# A nanobody against the helical face of a BlaI/MecI/CopY regulator

The surface this nanobody covers is mostly helical, edged by loops and a little strand. It belongs to a bacterial transcriptional regulator of the BlaI/MecI/CopY family. Every structure and binding outcome here comes from prediction rather than measurement.

Target sequence: MRKPRVPPRPPSGFSRRERQIMDIVYRLGTATAADIHARMSDPPTYTTVRGLLRILVNKNHLVVRSDGARFVYHPRTPRRHAGTSTLAHVIRTFFDGSAASAMAALLGSADLELSRSELQRISSMIKRARAKAERT

Starting nanobody: EVQLVESGGGLVQAGGSLRLSCAASGFTVSRGYMTWYRQAPGKEREWVAAIFEDGSTYYADSVKGRFTISRDNSKNTVYLQMNSLKPEDTAVYYCNVIVFLRGGGEKDYWGQGTQVTVSS

Structure prediction before any mutation:
């Protein structure tokens, strides 16, 4: 008997400001408080940004280290893993859990052009997935 | 000199309530980033709650909905109202303020802690 898949996680518990910060840090890879503050829309005070960073470290979403002159922050969860969790949430919320519907929307988007090599890679990944499913 | 003195800890039955106080001197609580931490025996210090100068508040998931951080600017004091206490809340509770310096540095100031014990 196959165990059920991991149950759906609830939506992120981040406040709006915490989400803004996490998005910026993921884009930059590593960031100082000044880097983050400069990139926030409708930013709070610099002191508030520093306090929120400490909260995110305390919640184990960020890791901090000193480079001697200042604190530098990076995400605890690798970008790839966080990206797949977010994608799963989008598929559940907007595509009724249908990966095919989400892929169709992506491939039909005028703003996204996939290179020939990217299309070949996707095609190969689909072939491998079908072969694996048939072997079971 | 910045000093923080916690009080209001004690022994309480599970389901009970306590209110912790952190009296500050040498700085103004309405201008600080004030936090509560706790440390249970054999465990690392854990962040509990924070209040910012603009009055916004943040909580650890383990205490959200049960604990409330607040301040009284006239008494230069920060509070932690703890309701629906559980044995897992047993710890020494520490008040902390962080003073953010120009140039990116910061100074932490800590109280000596107050013991909270929740019996089952």
């Amino acid at each position: 008997m196959r165990k059920p898949r991991v149950p759906p996680r609830p939506p992120s518990g981040f406040s709006r400001r915490e989400r803004q910060i996490m998005d910026i840090v993921y884009r930059l890879g590593t960031a100082t408080a000044a880097d983050i503050h400069a990139r926030m829309s409708d930013p709070p005070t610099y002191t508030t940004v520093r306090g929120l960073l400490r909260i995110l470290v305390n919640k184990n979403h960020l890791v901090v280290r000193s480079d001697g002159a200042r604190f530098v922050y990076h995400p605890r969860t690798p970008r790839r893993h966080a990206g797949t969790s977010t994608l799963a949430h989008v598929i559940r919320t907007f595509f009724d859990g249908s990966a095919a519907s989400a892929m169709a929307a992506l491939l039909g988007s005028a703003d996204l052009e996939l290179s020939r090599s990217e299309l070949q890679r996707i095609s190969s990944m689909i072939k491998r997935a079908r072969a694996k499913a048939e072997r079971t | 000199e910045v000093q923080l003195v916690e009080s209001g800890g004690g022994l309480v039955q599970a389901g009970g309530s306590l209110r912790l106080s952190c009296a500050a001197s040498g700085f103004t609580v309405s201008r600080g980033y004030m936090t509560w931490y706790r440390q249970a025996p054999g465990k690392e210090r854990e962040w509990v709650a924070a209040i910012f100068e603009d009055g916004s508040t943040y909580y650890a998931d383990s205490v959200k909905g049960r604990f409330t951080i607040s301040r009284d600017n006239s008494k230069n004091t920060v509070y932690l109202q703890m309701n629906s206490l559980k044995p897992e809340d047993t710890a020494v509770y520490y008040c902390n303020v962080i003073v953010f310096l120009r140039g990116g540095g910061e100074k932490d100031y800590w109280g000596q802690g107050t013991q909270v014990t929740v019996s089952s």

Numbering runs sequentially along each chain, not by an antibody scheme.

## The three binding loops

The first candidate carries F100G, in CDR3, and is predicted to be a worse binder than the starting design. Neither settles into a reliable pose, so contacts cannot explain the cost of removing the ring. Phe100 stays.

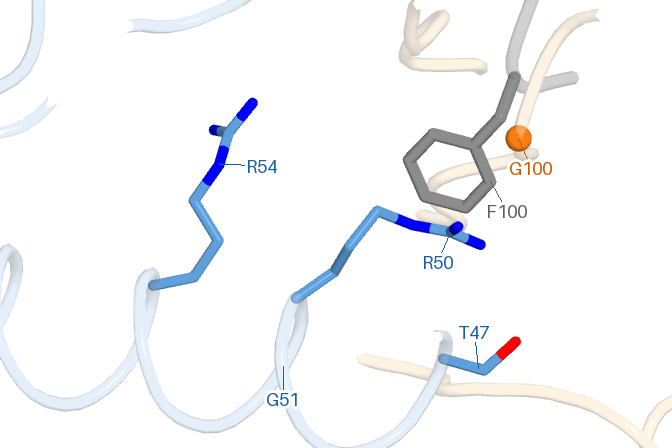
F100G near target Thr47, Arg50, Gly51 and Arg54, with the old side chain gray, the new one orange and target residues blue. The close-ups each come from a single predicted structure, whose polar contacts are dashed; the description keeps to bonds found in a majority of the models.

Next, A50I in CDR2 with G104Y in CDR3, versus the start: the candidate is modelled to bind more weakly. Both add bulk, but the pose is again uncertain and neither can be singled out. Both are dropped.

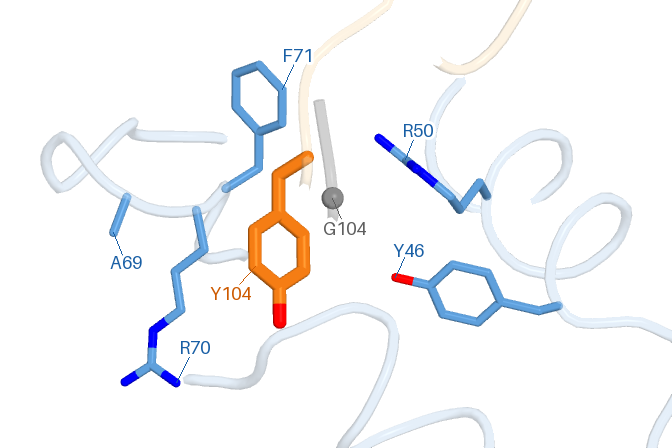
G104Y near target Tyr46, Arg50, Ala69, Arg70 and Phe71.

With Y33V, in CDR1, predicted binding goes up, making this the best design so far. The nanobody now has a defined pose, although its Val33 makes no consistent contact with the target. The benefit may be indirect, with the larger tyrosine having hindered a close approach.

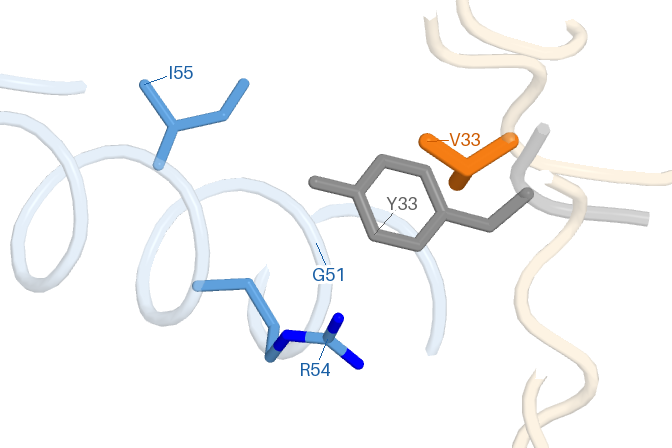
Y33V near target Gly51, Arg54 and Ile55.

## CDR3 and CDR2 along the helix

The I98V candidate, changed in CDR3, is a better predicted binder than the best design so far and replaces it. Valine is one carbon smaller but rests against target Arg54 as isoleucine does, while binder Glu106 loses a salt bridge to target Arg50. These contacts do not explain the gain.

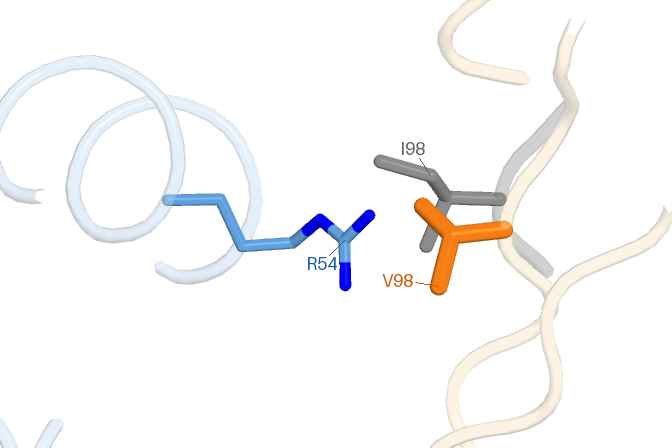
I98V beside target Arg54.

Set against that design, F52L in CDR2 is computed to bind tighter and is kept. Phenylalanine lies against target Thr48, Gly51, Leu52 and Ile55; leucine gives up Thr48 and holds the rest. Meanwhile binder Ala50 reaches target Ile55, and binder Glu53 hydrogen-bonds to target Thr45 and leans on Thr47. A smaller hydrophobic side chain plausibly lets the whole loop settle closer.

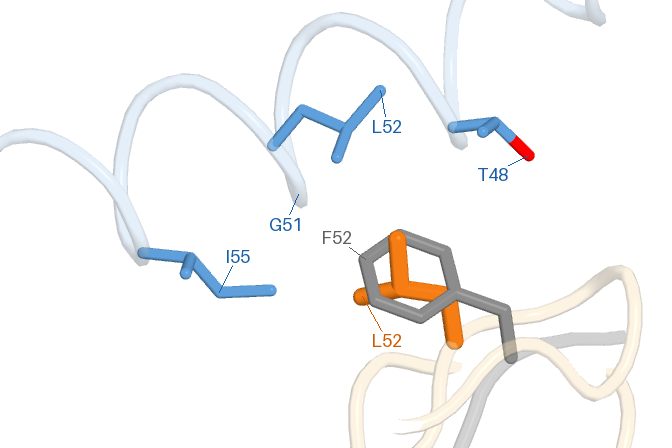
F52L with target Thr48, Gly51, Leu52 and Ile55.

## The tip and return of CDR3

With G103D, predicted binding stays put. Glycine and aspartate both only graze target Ala69, so the added carboxylate finds no partner in this model. The substitution is not kept.

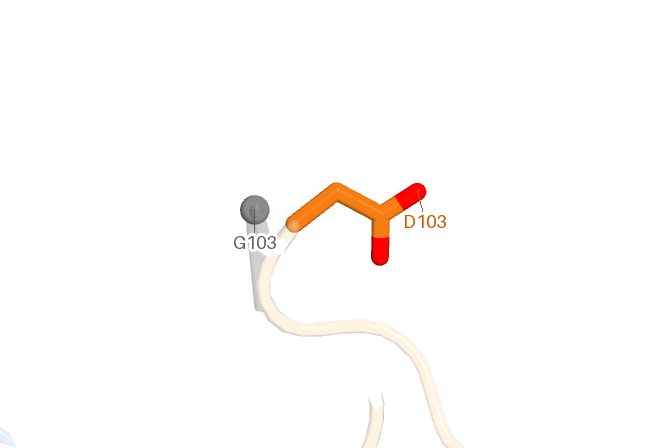
G103D, with no target residue near enough to draw.

Pairing G103D with K107R gives a candidate predicted to bind about as well as the best design so far. Binder Asp103 again brushes target Ala69, and neither lysine nor arginine at binder position 107 steadily engages the target. Neither substitution goes forward.

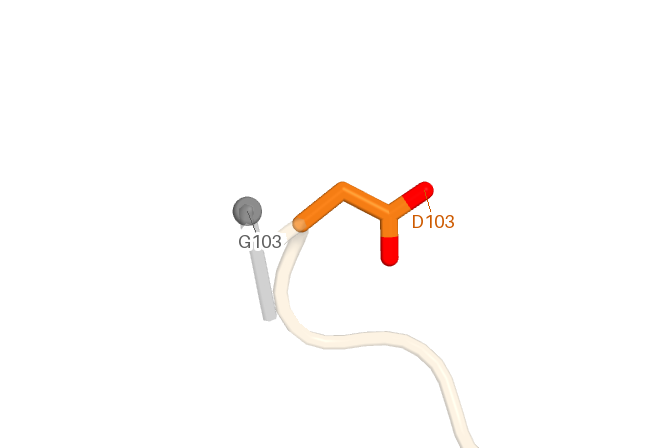
G103D in the paired candidate, with no target residue within drawing range.

Now D108N versus the best design so far: they are expected to bind about the same. The aspartate's salt bridge to target Arg54 fades to a glancing contact with the neutral amide, suggesting that this charge pair contributes little overall. Binder Asp108 is retained.

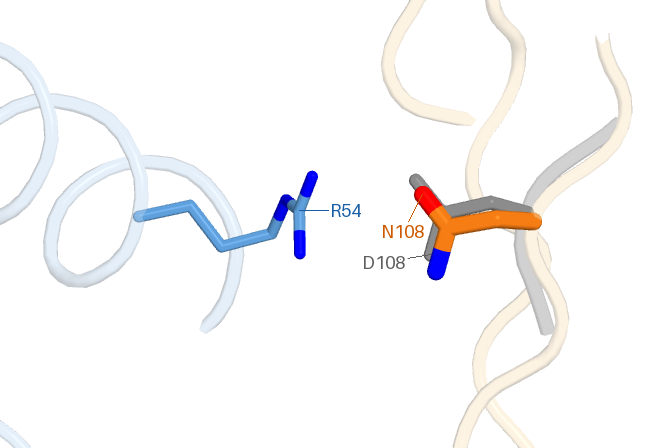
D108N beside target Arg54.

## The hydrophobic patch and the arginines

With L52Q, in CDR2, predicted binding goes down. Glutamine still lies against target Gly51 and Ile55 but loses target Leu52. A polar amide probably suits this nonpolar patch less well than the binder's leucine, which stays.

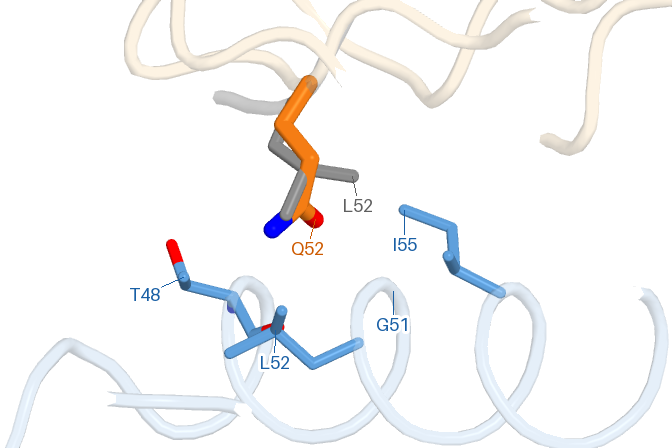
L52Q with target Thr48, Gly51, Leu52 and Ile55.

The candidate combining L52F and D54L in CDR2 with F100L and G105S in CDR3 is predicted to be a far worse binder, and is discarded. Beforehand, binder Leu52 covers the hydrophobic patch and binder Asp54 skims target Thr48. Binder Phe100 spans target Thr47, Arg50, Gly51 and Arg54, and the backbone of binder Gly105 hydrogen-bonds to that Arg50. Afterwards there is no dependable pose. Phenylalanine has already fared worse at position 52, but the blame cannot be apportioned.

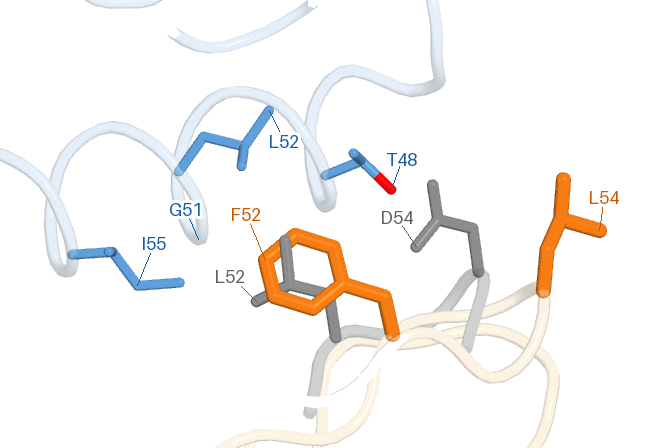
L52F and D54L with target Thr48, Gly51, Leu52 and Ile55.

Compared with the best design so far, a candidate with D54E, V98T, G105E and E106K is modelled to bind far more weakly, and is also dropped. It cannot be placed reliably on the target. Binder Glu106 had paired with target Arg54 and rested on target Phe71, so lysine could bring repulsion. Threonine also adds polarity where binder Val98 meets that arginine, and losing Gly105 may restrict CDR3. None of these effects is isolated.

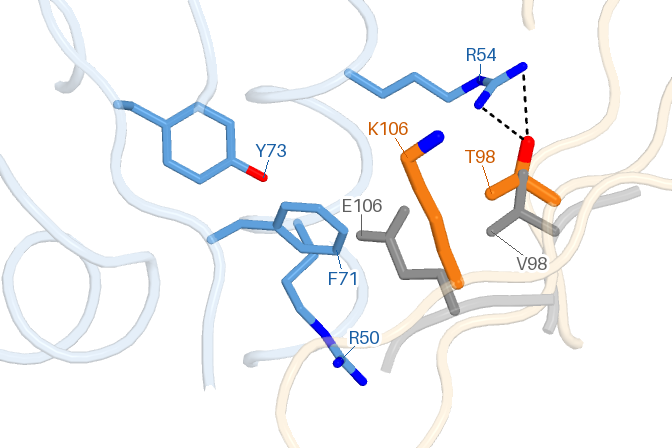
E106K and V98T with target Arg50, Arg54, Phe71 and Tyr73.

## CDR3 around target Tyr46 and Arg50

With G103D and G105F together, predicted binding rises, and both are carried forward. Where glycine only grazed target Ala69, binder Asp103 now sits against target Tyr46, hydrogen-bonds to it and forms a salt bridge with target Arg50. Binder Phe105 preserves the backbone hydrogen bond to that arginine, while binder Gly104 loses its own. Since G103D alone was neutral, Phe105 may reshape the loop so the aspartate can reach, though G105F is not tested alone.

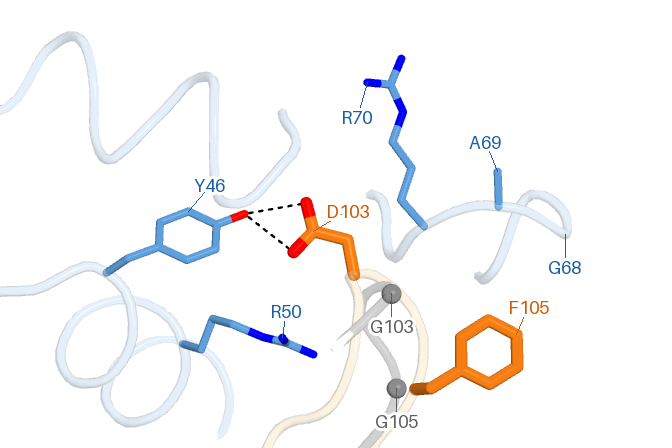
G103D and G105F near target Tyr46, Arg50 and Ala69, with the old binder laid onto the new pose.

A candidate with V98Q, R102D, D103L and E106Q, all in CDR3, is a far worse predicted binder and is set aside. Binder Leu103 forfeits target Tyr46 and Arg50, merely skimming Ala69, Arg70 and Phe71. Binder Gln106 stays against target Phe71 but loses the salt bridge to Arg54, and binder Asp102 loses the arginine's light touch on target Arg50. New contacts do not compensate: binder Gln98 hydrogen-bonds to target Arg54, and binder Phe105 meets target Phe71. Removing the carboxylates that face the arginines is a likely contributor.

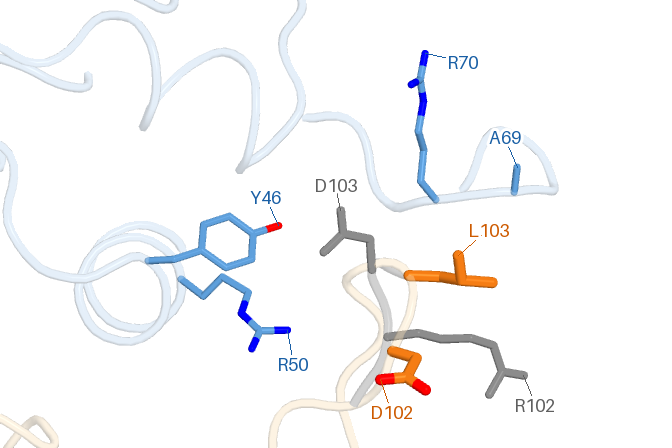
D103L and R102D with target Tyr46, Arg50, Ala69 and Arg70.

Then D103V alone versus the best design so far: the candidate is computed to bind more weakly. Valine can make neither the hydrogen bond to target Tyr46 nor the salt bridge to Arg50, and only brushes target Ala69 and Arg70. This suggests that binder Asp103, which stays, contributes through polar contacts in this version of the loop.

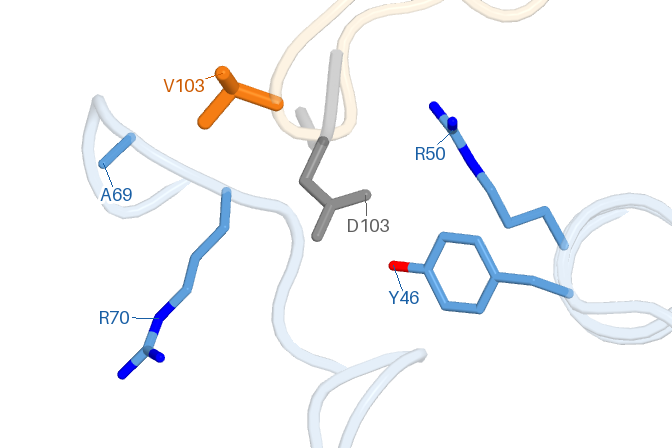
D103V with target Tyr46, Arg50, Ala69 and Arg70.

## Target Arg54 and the threonine cluster

When D108N is made in this newer background, predicted binding holds level. The salt bridge to target Arg54 again dwindles to a light touch. Binder Phe100 gains contact with that arginine, and binder Ala50 slips off target Ile55. The best design so far is unchanged.

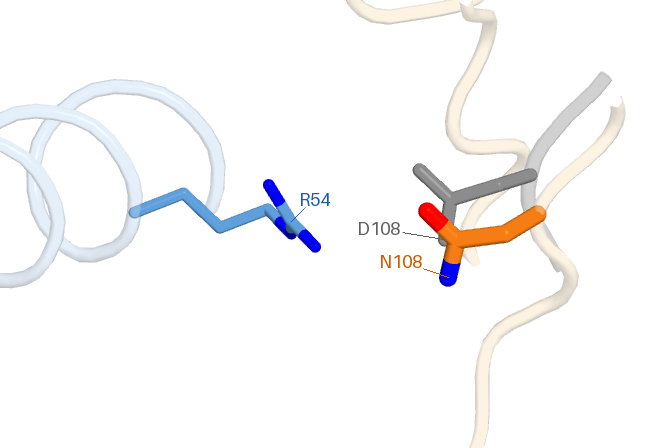
D108N next to target Arg54.

The candidate carrying G32Y in CDR1, E53D in CDR2, and L101I and D108N in CDR3 is predicted to be a better binder, and is adopted. Binder Asp53 keeps the glutamate's hydrogen bond to target Thr45, adds bonds to Thr48, including its backbone, and nestles against Thr47 and Thr48. The shorter acid seems to fit these hydroxyl-bearing residues well. Binder Asn108 now hydrogen-bonds to target Arg54 in place of the salt bridge. Binder Tyr32 and Ile101 make no lasting contact, and the backbone bond from position 101 to target Arg50 is gone.

The rest of CDR3 adjusts too. Binder Asn96 hydrogen-bonds to target Arg54, and binder Glu106 regains its salt bridge to target Arg50. Binder Asp103 trades its own bridge and its packing against target Tyr46 for a backbone bond with target Phe71, while binder Phe105 loses its bond to target Arg50. With so much moving, no single substitution earns the credit.

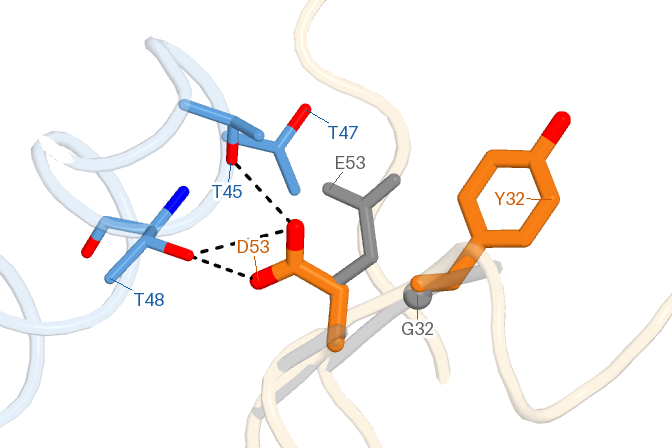
E53D and G32Y with target Thr45, Thr47 and Thr48.

## The whole interface

That candidate is the best overall, with a confidently modelled interface and far better predicted binding than the start. It carries G32Y, Y33V, F52L, E53D, I98V, L101I, G103D, G105F and D108N.

Final nanobody: EVQLVESGGGLVQAGGSLRLSCAASGFTVSRYVMTWYRQAPGKEREWVAAILDDGSTYYADSVKGRFTISRDNSKNTVYLQMNSLKPEDTAVYYCNVVVFIRDGFEKNYWGQGTQVTVSS

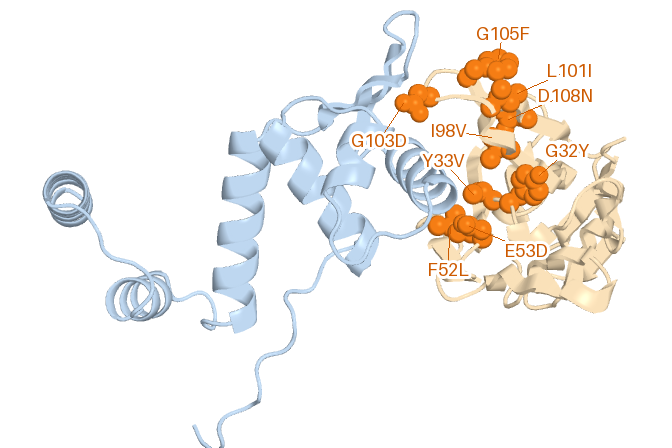
The final complex, with the target pale blue, the binder pale orange and side chains that differ from the start as orange spheres.

The predictions favor hydrophobic cover over target Gly51, Leu52 and Ile55. At binder position 52, leucine beats both phenylalanine and glutamine, with binder Ala50, Tyr58 and framework Trp47 completing the cover. Binder Phe100 lies along the helix, and compact valines are preferred over the original residues at 33 and 98.

Around this core, the favored design places binder acids where they have partners: Asp53 at the target's threonines, Glu106 between target Arg50 and Arg54, and Asp103, accompanied by Phe105, at target Tyr46. Binder position 108 accepts either acid or amide. The models argue against a polar side chain at 52 or an aliphatic one at 103 and, less certainly because other substitutions came along, against neutralizing or reversing the charge at 106.